Client: The site centres on a loop cysteine, with hydrophobic residues and a group of glutamates nearby. The target is a bacterial 2Fe-2S iron-sulfur cluster binding domain-containing protein: MLPPGSLHLERFRAPDRPGLPPSDGGFEVELRRTGTTLRVPPDRTLLDVVREAVPGVPSSCEQGVCGTCETKVLAGTPDHHDVLLTDEEREEGTTMMICVGRSRSARPTLDL

The binder is a nanobody that starts as: QVQLVESGGGLVQAGGSLRLSCAASGFTLSDYYVNWFRRAPGKEREFVAAITPRDGRLFYTDSVQGRFTISRDHAKNTVSLQMNSLRPEDTAVYYCAALRRVKYRLVHYWGQGTRVTVSA

Predicted structure:
């Protein structure tokens, strides 16, 4: 059993290949109420990707300090980078700041 | 009674400086995330700067980075925003907000705002 807060990192870089780097750090996100799944590449924020499908998603600071982008997580394990959530909330993984947060799991589901 | 009051706004020429203050009564401001937001005429409110409780980490929106400085005075129970090298696009009503995270709930207190006008 992994201790709370353990970090499991996949490889950050693809095997040496000419051309494009791999999608390391990317993930897919399911938007439950919208009914779509989107690819979040490593060079784009979750917020920016989600806004292509749900343009009205609120945000303000985009730095994880104001709380405006807080979103319920229905499934998966967030990779938190905000400064607002408590340690307990981060471990439970049922909410996240999508402006700075990413995913430790391959396909989290958001209540969007 | 809990209250949060901004002050220090006014009219200033471009390139000038103003110092805004956010004073709290009825609670200890250093226990809170303190954010400054602003609302320009005809625009939505946008984030300007923030300071975290305890360790005092500072955050700024890109357009004010290097020009504005947020700081806290625990003894006066205030947070200040020093605004230097002001530009006409900084014209807005500036709001102070105190935020505290209480298990799955974000508690907010807001001031009424202080007006800043930067003339060309």
């Amino acid at each position: 059993m992994l201790p709370p807060g353990s970090l499991h990192l996949e490889r950050f870089r693809a095997p040496d290949r000419p051309g494009l780097p791999p999608s390391d750090g990317g993930f897919e996100v399911e938007l439950r109420r919208t009914g779509t799944t989107l690819r979040v590449p490593p060079d784009r924020t979750l917020l920016d990707v989600v806004r292509e499908a749900v343009p009205g998603v609120p945000s303000s600071c985009e730095q994880g300090v104001c709380g405006t982008c807080e979103t319920k997580v229905l499934a998966g394990t967030p990779d938190h980078h905000d400064v607002l959530l408590t340690d307990e909330e981060r471990e439970e993984g049922t909410t996240m700041m999508i402006c700075v947060g990413r995913s430790r799991s391959a396909r989290p589901t958001l209540d969007l | 009674q809990v209250q949060l009051v901004e002050s220090g706004g006014g009219l200033v020429q471009a390139g000038g400086s103003l110092r805004l203050s956010c004073a709290a009564s009825g609670f200890t401001l250093s226990d809170y995330y303190v954010n400054w937001f602003r609302r320009a005429p005809g625009k939505e409110r946008e984030f300007v700067a923030a300071i975290t409780p305890r360790d005092g980490r500072l955050f700024y929106t890109d357009s004010v980075q290097g020009r504005f400085t947020i700081s806290r005075d625990h003894a006066k129970n205030t947070v200040s925003l020093q605004m230097n090298s002001l530009r006409p696009e900084d014209t807005a009503v500036y709001y102070c907000a105190a935020l505290r995270r209480v298990k799955y709930r974000l508690v907010h207190y807001w001031g009424q705002g202080t007006r800043v006008t930067v003339s060309a």

Consultant: The structures and outcomes here are all model predictions, untested by experiment. Numbering is sequential along each chain, with no antibody scheme, and every mutation is in the binder.

Client: The first round puts tyrosine in place of His108, which grazes target Cys66 from CDR3. Should I worry about wrecking binding?

Consultant: No, predicted binding is about the same. Tyr108 hydrogen-bonds to the Cys66 backbone, and binder Asn35 gains contact with that cysteine. The new bond may only repay the cost of displacing water. The starting sequence remains the working design.

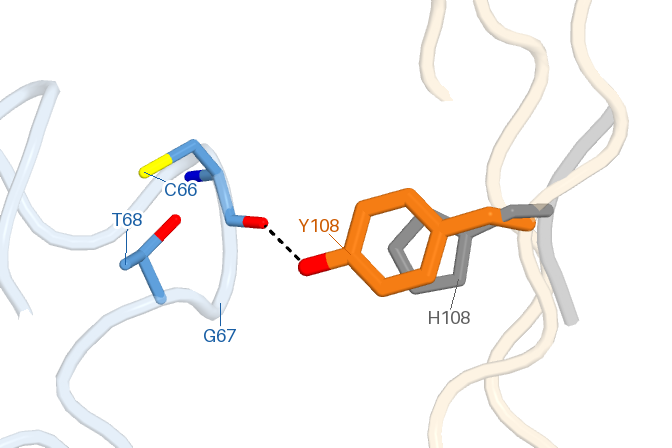
Tyrosine in place of His108 near target Cys66 and Gly67, with the old side chain gray, the new one orange and target residues blue. The close-ups each come from a single predicted structure, whose polar contacts are dashed; a bond that most other predictions lack is treated as absent in the text.

Client: Next come arginine in place of Tyr33, leucine in place of Phe59 and asparagine in place of Arg101. On the target, Tyr33 touches Val83 and Leu84, Phe59 covers Gln63, Val65 and Val83, and Arg101 forms salt bridges with Glu70 and Glu89. What is the expected outcome?

Consultant: Binding is likely to be greatly impaired, and no reliable pose emerges. Losing aromatic packing and charge pairing together could explain it, but no single mutation can be blamed.

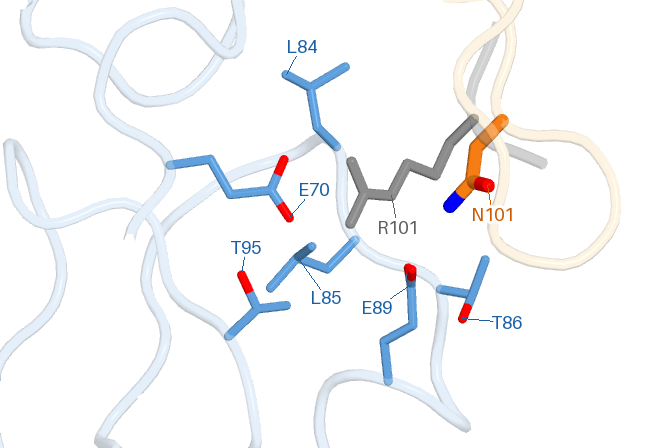
Asparagine in place of Arg101, overlaid on the earlier pose near target Glu70 and Glu89.

Client: In CDR3, Arg101 has those salt bridges and Lys103 brushes target Glu89. With histidine in place of each, would binding suffer?

Consultant: Yes, it is predicted to suffer. His101 hydrogen-bonds to target Glu70 and Glu89, and the His103 backbone bonds to Glu89, but the salt bridges go, as does some packing on target Leu84 and Thr95. Mostly neutral histidine probably suits this acidic patch less well.

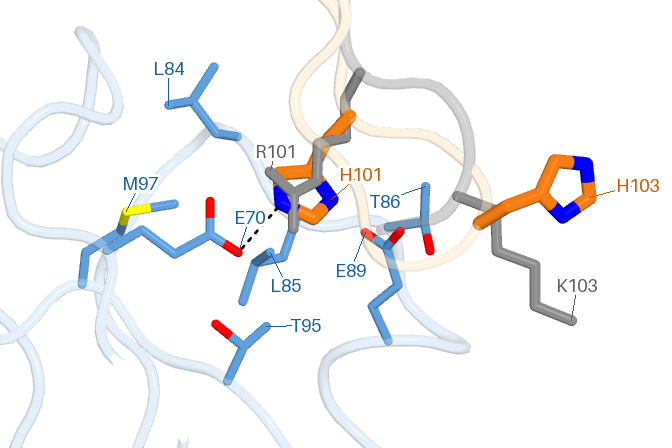
Histidines in place of Arg101 and Lys103, near target Glu70, Leu85 and Glu89.

Client: Take aspartate in place of Asn35, leucine in place of Phe59 and histidine in place of Leu106. Asn35 skims target Val65 and Cys66, Phe59 covers Gln63 and the valines, and Leu106 rests on target Leu84. Is this a stronger binder?

Consultant: No, it is predicted to be far weaker, with no dependable pose. Adding charge and polarity against a largely nonpolar surface may be costly, as may losing the ring.

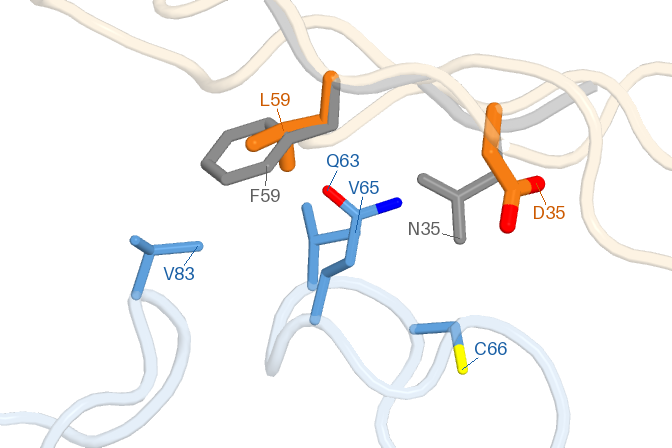
Leucine in place of Phe59 and aspartate in place of Asn35, overlaid on the earlier pose near target Val65, Cys66 and Val83.

Client: Tyr33 in CDR1 lies against target Val83 and Leu84 and hydrogen-bonds to the Val83 backbone. With phenylalanine in its place, should we expect improvement?

Consultant: Yes, improvement is expected. The ring keeps its packing without the hydrogen bond, while binder Asn35 gains contact with target Cys66, and binder Arg101 with target Thr86. Perhaps burying the hydroxyl costs more than its bond returns. Phe33 enters the working design.

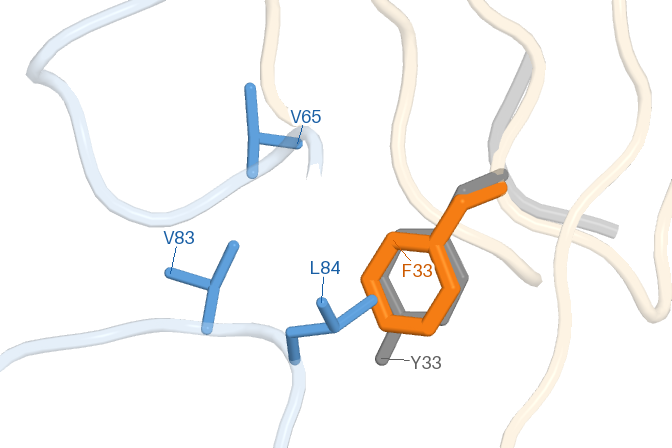
Phenylalanine in place of Tyr33, near target Val65, Val83 and Leu84.

Client: Leu99 in CDR3 sits against target Cys66. Should I be worried about isoleucine in its place?

Consultant: Yes, binding is predicted to worsen. Ile99 hardly reaches Cys66, binder Asn35 loses that contact, and binder Arg101 trades packing on target Leu84 and Thr86 for Glu89. Branching nearer the backbone probably fits this spot poorly, so Leu99 stays.

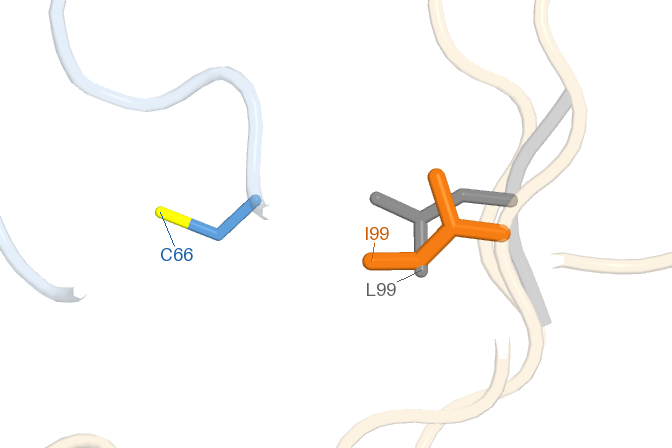
Isoleucine in place of Leu99, beside target Cys66.

Client: This round pairs asparagine in place of Tyr104 with tyrosine in place of His108. Tyr104 packs against and hydrogen-bonds to target Glu89 and Glu92, while His108 now has no stable contact. How does it compare with the working design?

Consultant: Binding is predicted to improve, and both mutations carry forward. Asn104 keeps hydrogen bonds to those glutamates, adds one to target Thr94 and touches Thr95. Tyr108 bonds to the backbone of target Cys66, which binder Phe37 and Phe47 now also touch. Tyr108 alone makes little difference in the first round, so the gain may come from Asn104 or from the pairing.

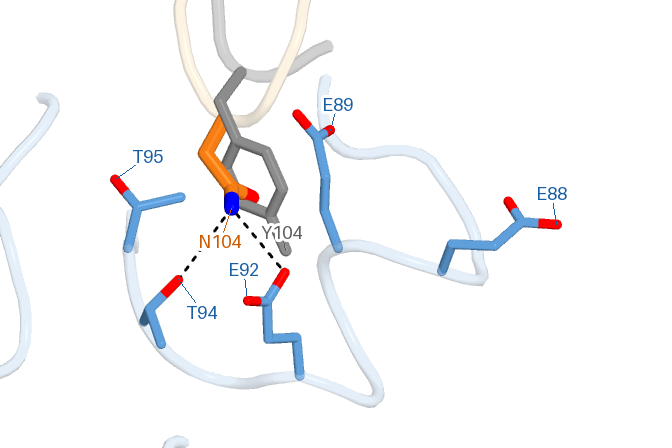
Asparagine in place of Tyr104, near target Glu89, Glu92, Thr94 and Thr95.

Client: Consider lysine in place of Arg57, isoleucine in place of Leu99 and leucine in place of Asn104. Arg57 grazes target Val83, Leu99 meets Cys66, and Asn104 makes those hydrogen bonds. Would binding suffer?

Consultant: Yes, severely, by the prediction. Lys57 has no lasting contact, Ile99 only skims the target loop, and Leu104 loses the bonds to target Glu92 and Thr94. Isoleucine is already unfavorable alone, and the lost polar contacts may add to the damage.

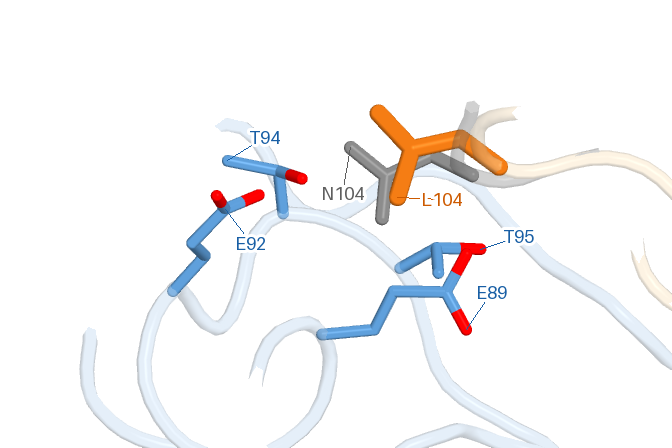
Leucine in place of Asn104, near target Glu89, Glu92 and Thr94.

Client: What about aspartate in place of Arg57 and glycine in place of Arg105? The first lightly touches target Val83, the second target Glu70 and Glu89. Is that variant stronger?

Consultant: No, it is modelled as weaker. Asp57 has no stable contact, Gly105 remains marginal, and binder Arg101 and Leu106 lose packing on target Glu89 and Leu84, respectively. Less positive charge near an acidic site, or a floppier CDR3, could be responsible.

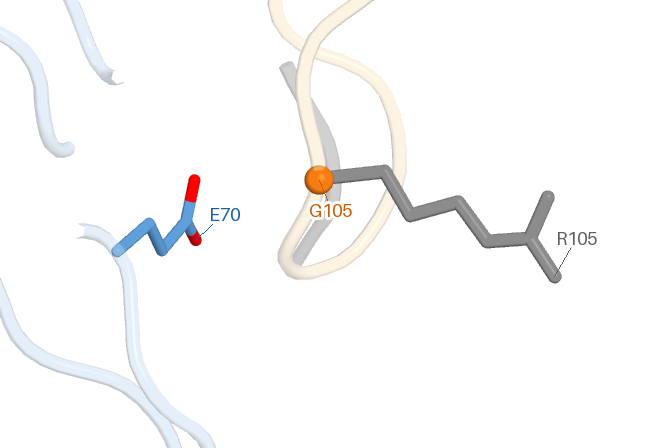
Glycine in place of Arg105, near target Glu70.

Client: Now take serine in place of Arg54, tyrosine in place of Asn104 and histidine in place of Tyr108. Arg54 has no regular partner, Asn104 bonds to target Glu89, Glu92 and Thr94, and Tyr108 to Cys66. Should we expect improvement?

Consultant: No, expect a decline. Ser54 also lacks a partner, Tyr104 returns to the glutamates without bonding to Thr94, and His108 lets go of Cys66. Undoing the earlier favorable pair probably accounts for it.

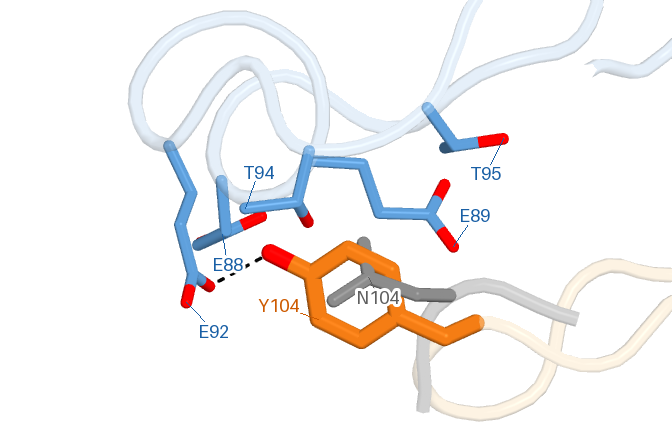
Tyrosine in place of Asn104, near target Glu89, Glu92 and Thr94.

Client: Tyr108 bonds to the backbone of target Cys66. Might glutamine in its place wreck binding?

Consultant: No, it seems to leave predicted binding alone. Gln108 makes no persistent contact, and binder Phe47 and Leu106 lose touch with target Cys66 and Gly67, respectively. The hydrogen bond looks dispensable, though the working design keeps Tyr108.

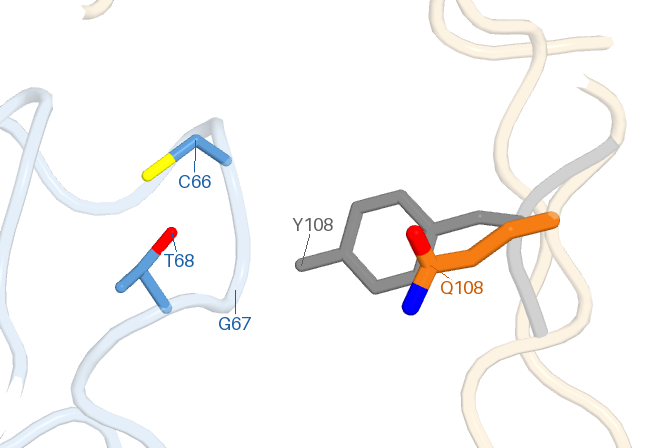
Glutamine in place of Tyr108, near target Cys66, Gly67 and Thr68.

Client: Next are isoleucine in place of Phe59, glutamate in place of Asn104 and glutamine in place of Leu106. On the target, Phe59 covers Gln63 and the valines, Asn104 bonds around Glu92, and Leu106 meets Gly67 and Leu84. What is the expected outcome?

Consultant: Binding is likely to be far poorer than in the working design, and the model finds no trustworthy pose. Charge repulsion at position 104 and reduced hydrophobic packing are both plausible, but this round cannot separate them.

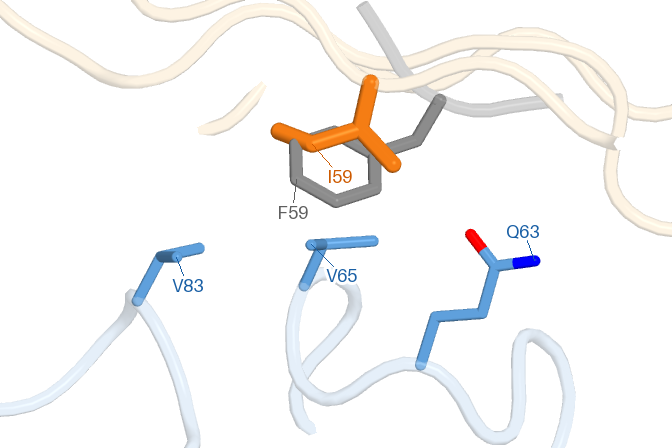
Isoleucine in place of Phe59, overlaid on the earlier pose near target Gln63, Val65 and Val83.

Client: Suppose we have serine in place of Asp31, histidine in place of Leu99 and arginine in place of Asn104. Asp31 has no steady partner, Leu99 touches target Cys66, and Asn104 bonds to target Glu89, Glu92 and Thr94. Would binding suffer?

Consultant: No, it is predicted to improve, and all three join the working design. His99 keeps the Cys66 contact and hydrogen-bonds to the backbone of target Val65. Arg104 forms salt bridges with target Glu88 and Glu92, while Ser31 has no partner. Binder Phe33 gains contact with Val65, although binder Phe37 and Phe47 leave Cys66. The backbone bond and better charge matching may both help, but neither is isolated.

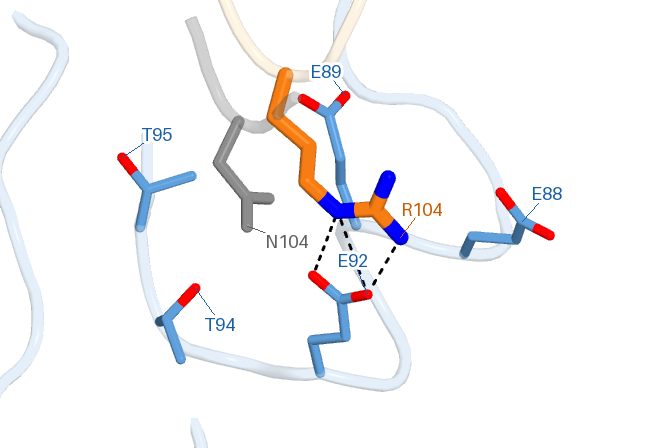
Arginine in place of Asn104, near target Glu88, Glu89 and Glu92.

Client: Phe59 in CDR2 still covers target Gln63, Val65 and Val83. Should we expect improvement from isoleucine in its place, with nothing else changed?

Consultant: No, a decline is expected. Ile59 keeps Gln63 and Val65 but loses Val83, and the pose shifts. The smaller side chain apparently cannot span the patch.

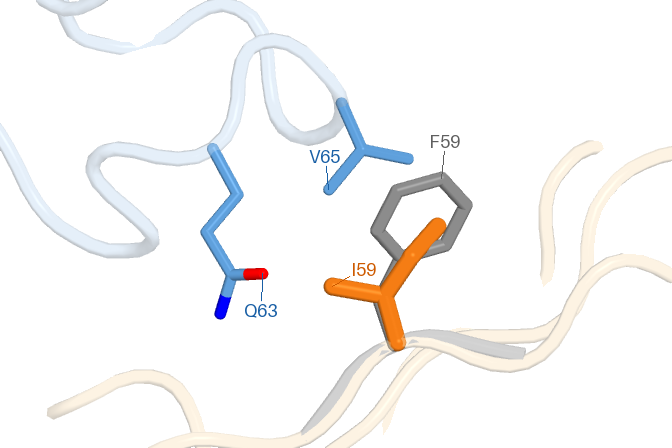
Isoleucine in place of Phe59 near target Gln63 and Val65, with the old binder overlaid on the new pose.

Client: Arg104 pairs with target Glu88 and Glu92 and leans on Glu89. Should tryptophan in its place worry me?

Consultant: No, predicted binding is about level. Trp104 lies against the same glutamates, so its broad ring may make up for the lost salt bridges. Positive charge does not appear essential here, but Arg104 stays.

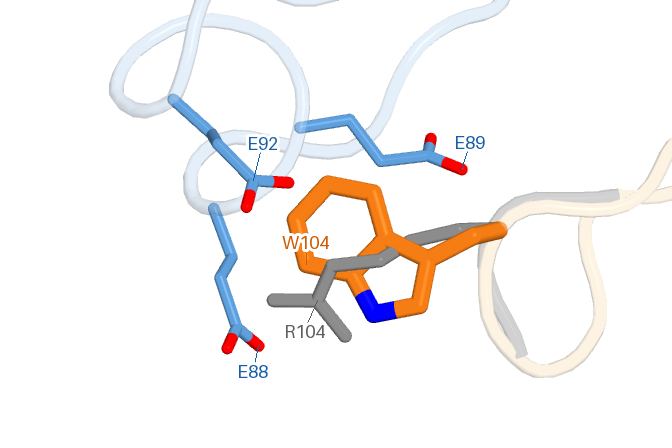
Tryptophan in place of Arg104 near target Glu88, Glu89 and Glu92, with the old binder overlaid on the new pose.

Client: And tryptophan in place of Phe59, on that same patch of target Gln63, Val65 and Val83? Should I fear for binding?

Consultant: Yes, it is predicted to worsen sharply. Trp59 touches the same residues, and binder His99 and Arg104 even gain packing, so the contacts do not explain the drop. The larger ring may fit with strain.

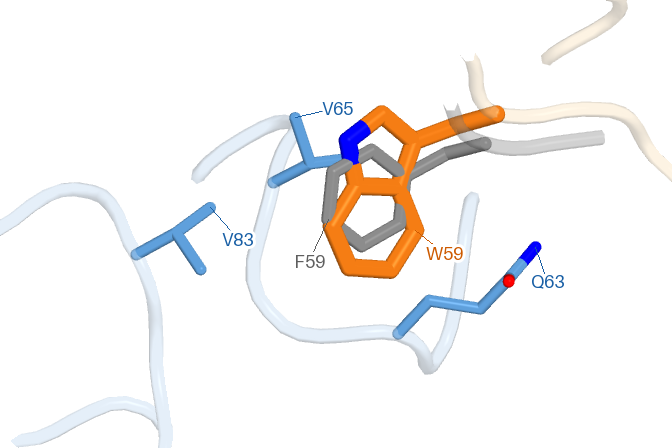
Tryptophan in place of Phe59, near target Gln63, Val65 and Val83.

Client: Which design comes out best?

Consultant: The one carrying Ser31, Phe33, His99, Arg104 and Tyr108. It is predicted to bind far better than the start, with a confidently modelled interface: QVQLVESGGGLVQAGGSLRLSCAASGFTLSSYFVNWFRRAPGKEREFVAAITPRDGRLFYTDSVQGRFTISRDHAKNTVSLQMNSLRPEDTAVYYCAAHRRVKRRLVYYWGQGTRVTVSA

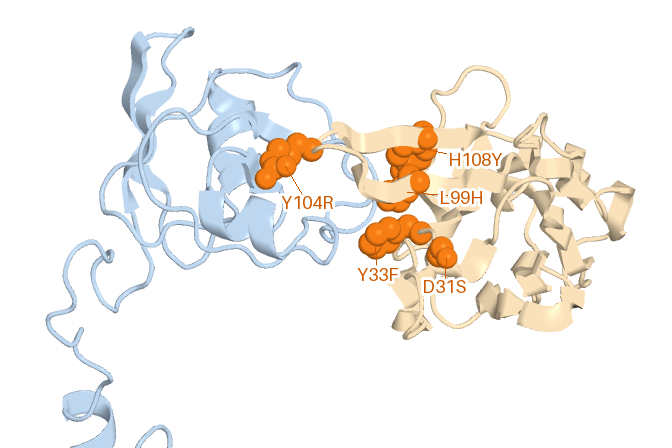
The whole final complex, with the target pale blue, the binder pale orange and side chains that differ from the start as orange spheres.

Client: So what does this target want from a binder?

Consultant: The predictions favor phenylalanines at binder positions 33 and 59 over the patch formed by target Val65, Val83 and Leu84. Binder Leu106 packs alongside, though it is never mutated alone. Binder Phe47, Ala50 and Tyr60, never varied, hold the target loop from Ser60 to Val65. At position 99, leucine or histidine reaches target Cys66, and histidine adds a backbone hydrogen bond.

Facing the target's glutamates, the predictions favor arginine at 101 and either arginine or tryptophan at 104, while position 108 is tolerant. They argue against isoleucine at 99 and against isoleucine or tryptophan at 59. With less certainty, because those mutations come in groups, they also discourage adding acidic residues, making 106 polar or stripping positive charge from CDR3.